The target is a HEPN domain-containing protein: MDNSLLDYCNEMASITSSYPDLQNRNIVGRAYYHAFHHAKFHLDSRLDWIQTTTKGGVHMQLYSKLKGYDKEVSSITKLNAEKLYSKLNALKKLRTRADYKLESVITKEIANFSIEESKRISELFIEI

The starting binder is a nanobody, numbered sequentially along its chain: EVQLVESGGGLVQAGGSLRLSCVASGIFSDDIFLAWYRQPPGNERDWVATIFDGQTRYADSVKGRFTVSRDNAKNTLYLQMNSLEPEDTATYYCWDFDRKIWGQGTLVTVSS

Predicted complex (target, then binder):
């Protein structure tokens, strides 16, 4: 799993845009996708993660696995699953704000927050 | 209408610690994006720390020394400041990104 989406987010954050709110909303969305797909890749292929029968798309399936974590079926600890869930859920809330709450301004600080949390999620999988 | 009130500032010697509080008159929820800023004498406000949904981010100048936290039951945002340096001297403000409101500020003076 590469870091190209996160690298793109960092490059976009350094560019002055005629549409700074829209640019920041796009950064929030890409940072979330990077974190989500990075987590899914490592959980599906490396961490002995068993597919659930939870209804919904791939996002709901991943969150269901993290919430229902049992150490007997995965190589990650319950504490690390809860940490990952917390971080992903925070990013998902910001992505939802960026996509659907047009009255809210997405500042550069909020976009940078999303980038940093996305990076921390990637780094968590190096440590576990 | 929500108001933010900072407290806990004062005079402290270098190497010391202080804990700042920011109490809101309204309810804080997990999806409120909150921050601490500081304004050194004669300078602009600088970002210090941010908390959203339990996740935190810090300016490089305060990483490892400052910790932001919140207690939603008390509608209070905290800033724990350790290993204080004279360069940390400033008026500290809490900021609610969603409601776009500042507190009145609390002065921290760090003497050498």
């Amino acid at each position: 799993m590469d870091n190209s989406l996160l690298d793109y987010c960092n490059e976009m954050a350094s560019i002055t845009s005629s549409y700074p709110d829209l640019q920041n909303r796009n950064i929030v969305g890409r940072a979330y996708y990077h974190a989500f797909h990075h987590a899914k890749f490592h959980l599906d292929s490396r961490l002995d993660w068993i597919q659930t029968t939870t209804k919904g798309g791939v996002h709901m399936q991943l969150y269901s696995k993290l919430k229902g974590y049992d150490k007997e079926v995965s190589s990650i600890t319950k504490l690390n699953a809860e940490k990952l869930y917390s971080k992903l859920n925070a990013l998902k809330k910001l992505r939802t704000r960026a996509d659907y709450k047009l009255e809210s301004v997405i500042t550069k600080e909020i976009a940078n927050f999303s980038i940093e949390e996305s990076k921390r999620i990637s780094e968590l999988f190096i440590e576990i | 209408e929500v108001q933010l009130v900072e407290s806990g500032g004062g005079l402290v010697q270098a190497g010391g610690s202080l804990r700042l509080s920011c109490v809101a008159s309204g309810i804080f929820s997990d999806d409120i994006f909150l921050a601490w800023y500081r304004q050194p004498p004669g300078n602009e406000r600088d970002w210090v720390a941010t908390i959203f949904d339990g996740q935190t981010r810090y300016a490089d100048s305060v990483k490892g020394r400052f910790t932001v936290s919140r207690d939603n039951a008390k509608n209070t945002l905290y800033l724990q400041m350790n290993s204080l340096e004279p360069e940390d001297t400033a008026t500290y403000y809490c900021w609610d990104f969603d409601r776009k409101i500042w507190g009145q500020g609390t002065l921290v003076t760090v003497s050498s």

Every structure and binding outcome here comes from prediction, and none has been measured.

The first step makes two substitutions in the binder, F33Y in CDR1 and F52T in CDR2, and is predicted to be severely damaging. Both phenylalanines rest against the target's L94 and F113, with F33 also reaching I110 and F52 reaching A90 and K93. The variant cannot be placed reliably on the target. A hydroxyl added at one position and a ring removed at the other could each spoil this largely nonpolar fit.

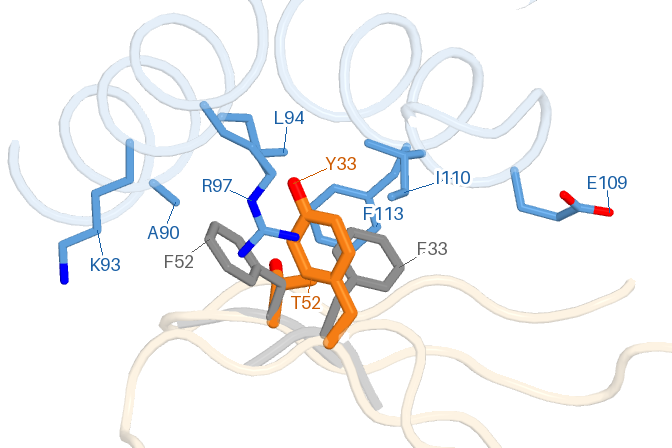
F33Y and F52T are laid onto the earlier pose near target L94, I110 and F113, with old side chains gray, new ones orange and target residues blue. Dashes in these pictures mark polar contacts in a single prediction; some don't hold up in repeat predictions, and the text doesn't count them.

D98Y, in CDR3, leaves predicted binding about the same. The aspartate's salt bridge to target R97 gives way to a ring lying against R97 and I110, while binder D31 exchanges its backbone hydrogen bond to R97 for a salt bridge. Gains and losses may roughly cancel, and the starting design stays.

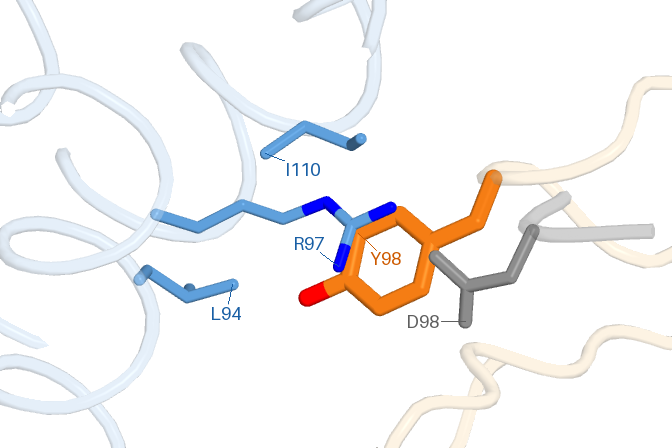
D98Y is shown with target L94, R97 and I110.

With D98F, the binder is predicted to bind more tightly. Phenylalanine also trades the salt bridge for contact with target R97 and I110. Elsewhere, binder Q55 gains a hydrogen bond to target S86, and binder D31 loses its backbone bond to R97. Since tyrosine brings no gain, this site seems to prefer a ring with no hydroxyl to accommodate. D98F is carried forward.

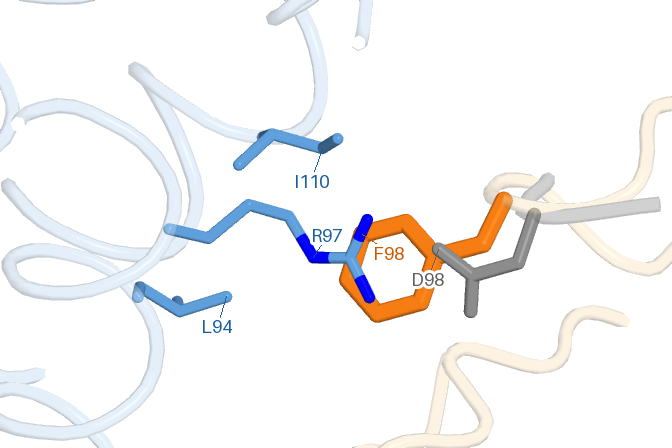
D98F is shown with target L94, R97 and I110.

Combining F52P with F98L is predicted to be very harmful, and neither is kept. The step removes the ring that covers target A90, K93, L94 and F113 along with the one beside R97 and I110, and no dependable pose remains. Proline offers far less surface and may distort CDR2, though its effect cannot be separated from the leucine's.

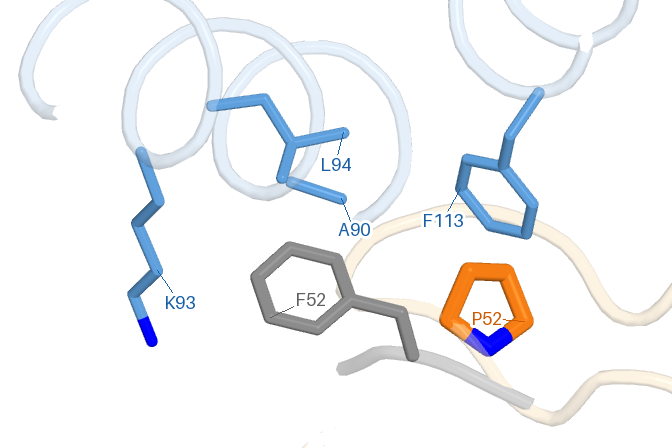
F52P is laid onto the earlier pose beside target A90, K93, L94 and F113.

The variant carrying F33I and F98D is predicted to bind far more weakly than the best design so far. Its position on the target is uncertain. F98D merely restores the starting residue, which did support a defined interface, so suspicion falls mainly on F33I. A branched aliphatic side chain may be unable to cover target L94, I110 and F113 as a flat ring does.

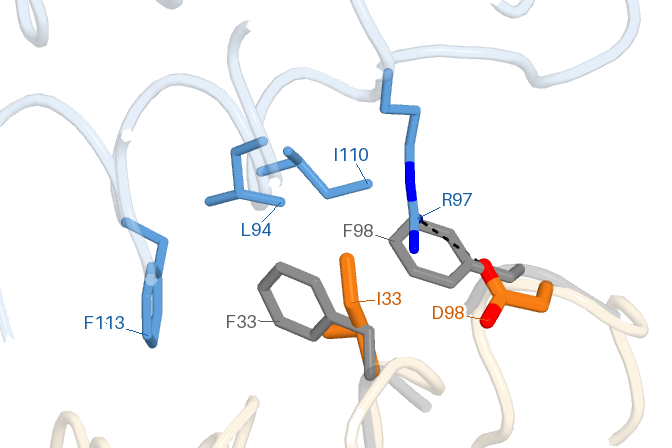
F33I and F98D are shown with target L94, R97, I110 and F113.

Next come D30R in CDR1 and T50V in CDR2, together predicted to be damaging. Position 30 has no lasting contact before or after, and valine meets target F113 just as threonine does. Binder D31 even gains salt bridges to target R97 and K101, and binder F98 reaches target L94. These contacts do not explain the decline, and the pair is dropped.

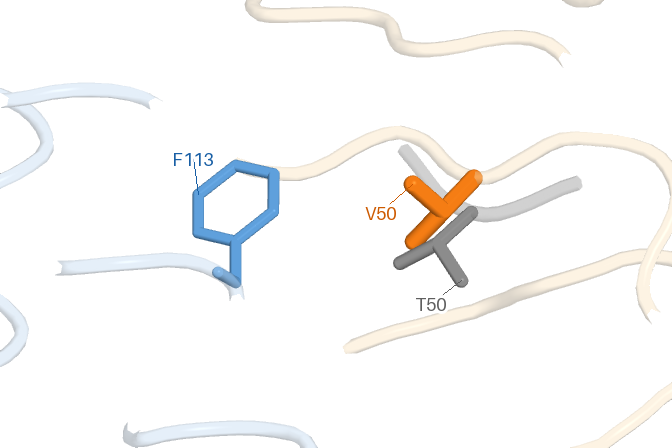
T50V is shown beside target F113.

D53A and R57Q, both in CDR2, are predicted to be advantageous. Alanine stays against target A90 but gives up contact with K93, including a salt bridge. Glutamine preserves the arginine's packing against target F113 and E116 and adds hydrogen bonds to the F113 backbone and to E117. Those bonds may outweigh the lost charge pair, although neither substitution is tested alone. Both join D98F in the best design so far.

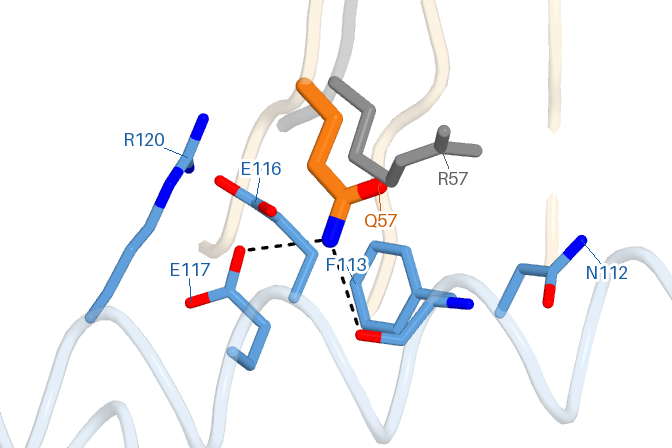
R57Q is shown with target N112, F113, E116, E117 and R120.

On its own, F52Q is predicted to make the binder bind much more weakly. With a polar amide replacing the ring that spans target A90, K93, L94 and F113, the complex has no reliable arrangement. This isolates position 52 and suggests that it needs a broad hydrophobic face, in keeping with the earlier variants containing threonine and proline.

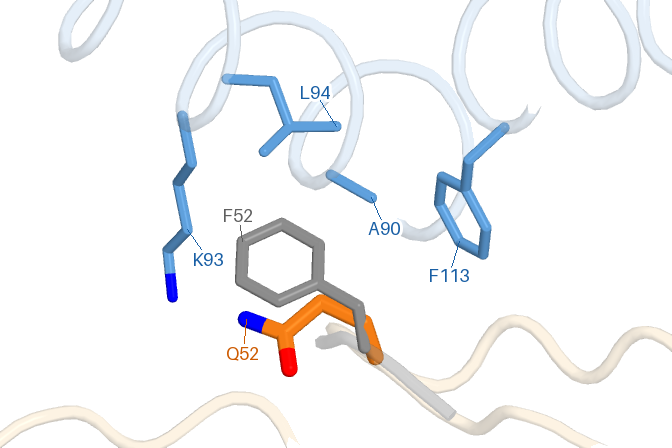
F52Q is laid onto the earlier pose beside target A90, K93, L94 and F113.

A step pairing A53Y in CDR2 with K100M in CDR3 is predicted to be harmful. Tyrosine keeps the contact with target A90, reaches K93 and adds a backbone hydrogen bond to S86. Methionine, like lysine, only grazes target V105. Nothing in these contacts accounts for the loss, and A53 and K100 remain.

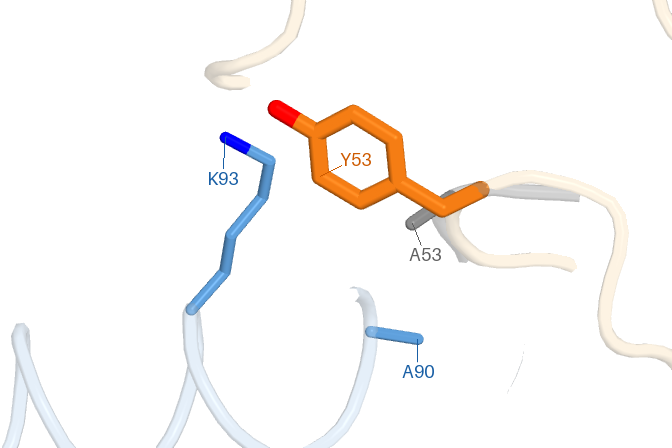
A53Y is shown with target A90 and K93.

The CDR3 substitutions F97V and K100R are predicted to be helpful. Valine touches target I110 as well as E109, while position 100 stays marginal, brushing T107 instead of V105. Nearby, the binder's framework Y37 and CDR3 W95 gain hydrogen bonds to target E109, and its F98 reaches target L94. A smaller residue at 97 may let this edge settle closer, though the credit belongs to the pair. Both are carried forward.

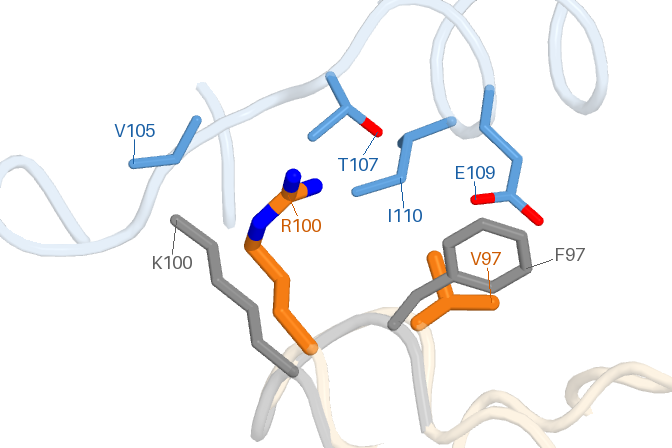
F97V and K100R are shown with target V105, T107, E109 and I110.

V97L is predicted to be tolerated, with no real change in binding. Leucine lies against target E109 and I110 as valine does, but binder Y37 and W95 lose their hydrogen bonds to E109. Those bonds therefore seem unlikely to be the main source of the preceding gain. Valine is retained.

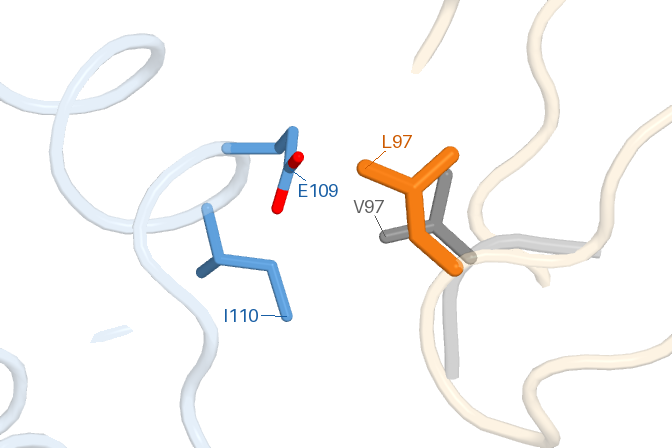
V97L is shown with target E109 and I110.

With F33S, the design is predicted to bind far more weakly. Small, polar serine replaces the ring that covers target L94, I110 and F113, and no trustworthy pose emerges. Taken with the tyrosine and isoleucine variants, this suggests that position 33 depends on both the shape and the nonpolar character of phenylalanine.

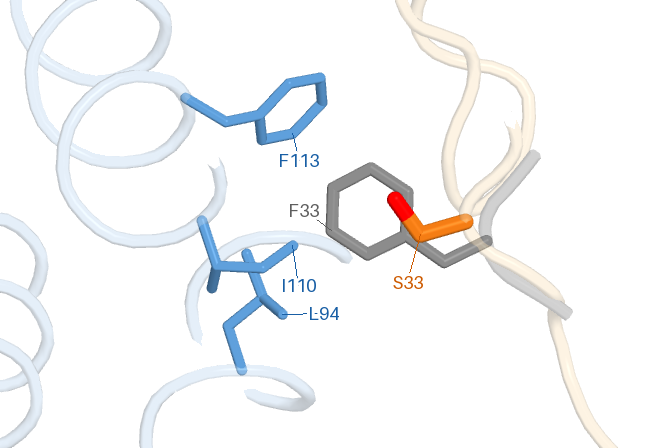
F33S is shown with target L94, I110 and F113.

Removing a side chain through V97G is predicted to be harmless. Glycine only skims target T107 and I110, and the hydrogen bonds to E109 again disappear. Binder W95 now leans on E109, and binder R100 on target V105 and T107, which may compensate for the missing valine. With no gain, the best design so far keeps V97.

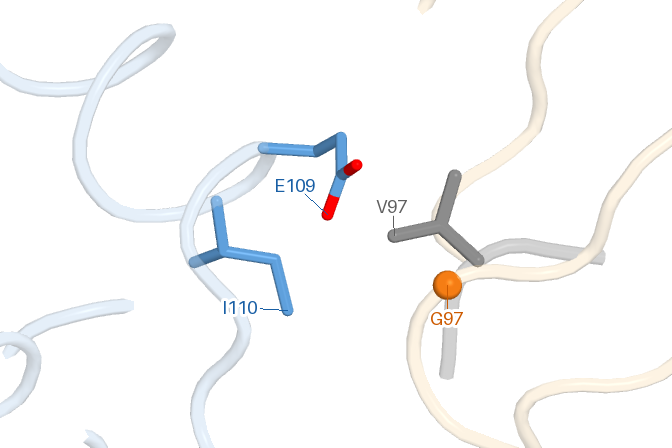
V97G is shown with target E109 and I110.

Q57V together with F98I is predicted to be highly damaging. Valine still meets target F113 and E116 but cannot make the glutamine's hydrogen bonds. Isoleucine retains target R97 while losing L94 and I110. The hydrogen bonds from binder Q55 to target S86 and from the binder's T56 backbone to target R120 also go. Losses in either loop could be responsible, and neither substitution is kept.

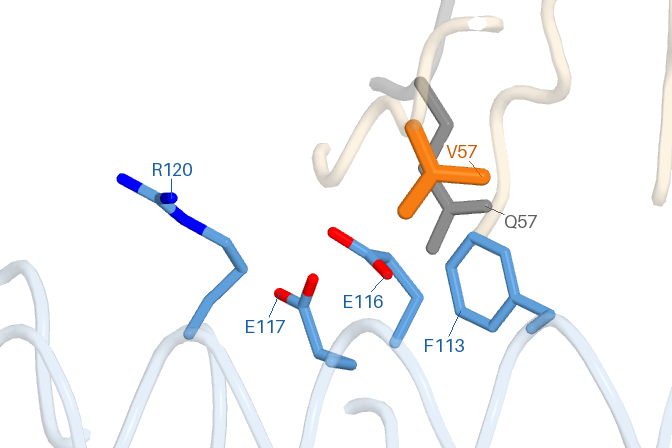
Q57V is shown with target F113, E116, E117 and R120.

In CDR1, D30E and D31N are predicted to be neutral. Position 30 goes from a glancing touch on target K93 to no persistent contact. D31, which in the best design so far rests against K93 and forms a salt bridge with it, becomes an asparagine that hydrogen-bonds to the same lysine. The charge pair appears dispensable, but both aspartates stay.

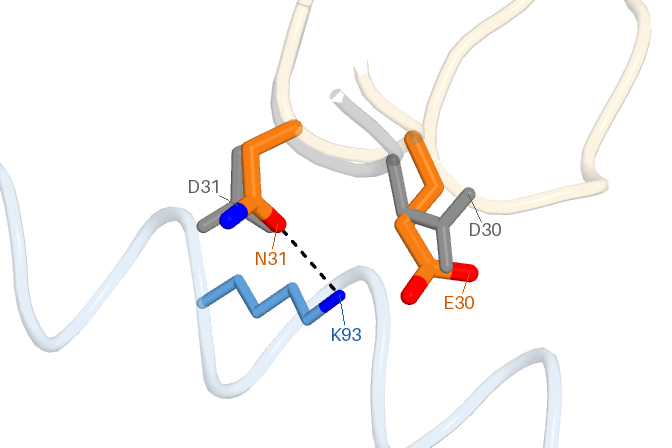
D31N and D30E are shown with target K93.

The variant with V97F and F98Y is predicted to bind more weakly. Phenylalanine at 97 touches target E109 but not I110, tyrosine at 98 keeps R97 but loses L94 and I110, and binder Y37 and W95 no longer bond to E109. Bulk at 97, the hydroxyl at 98, or both may hold CDR3 off the hydrophobic surface, so the pair is dropped.

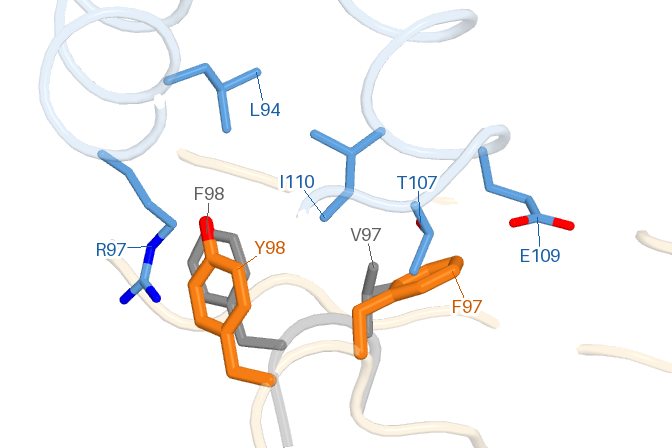
F98Y and V97F are shown with target L94, R97, T107, E109 and I110.

The best design overall carries D53A, R57Q, F97V, D98F and K100R. It has a confidently modelled interface and is predicted to bind far more tightly than the starting nanobody.

Its sequence is: EVQLVESGGGLVQAGGSLRLSCVASGIFSDDIFLAWYRQPPGNERDWVATIFAGQTQYADSVKGRFTVSRDNAKNTLYLQMNSLEPEDTATYYCWDVFRRIWGQGTLVTVSS

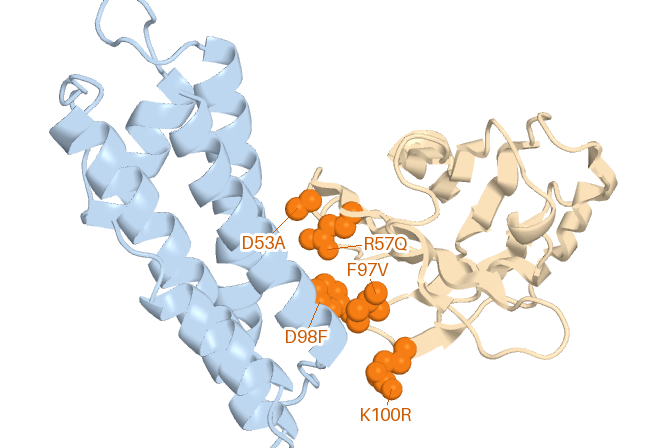
The whole final complex is shown with the target pale blue, the binder pale orange and the side chains that differ from the start as orange spheres.

The predictions favor a binder that covers the target's helical patch of L94, I110 and F113 with nonpolar aromatic rings. Binder F33 and F52 carry the interface, and every variant replacing either is predicted to bind far more weakly. F98 extends that cover toward target R97 and fares better than aspartate or tyrosine.

Around this core, the predictions favor hydrogen bonding from CDR2: binder Q55 to target S86 and K87, the T56 backbone to R120, and Q57 to E117 and the F113 backbone. Glutamine at 57 is favored in combination with alanine at 53. Binder position 97 accepts valine, leucine or glycine, with phenylalanine appearing less suitable, while 30 and 100 lie at the margin.

The main thing to avoid is a smaller or more polar side chain at binder position 33, 52 or 98. The pairs D30R with T50V, A53Y with K100M, and Q57V with F98I are also disfavored. Extra salt bridges or hydrogen bonds alone are a poor guide to predicted binding on this target, where keeping the aromatic core intact appears to matter most.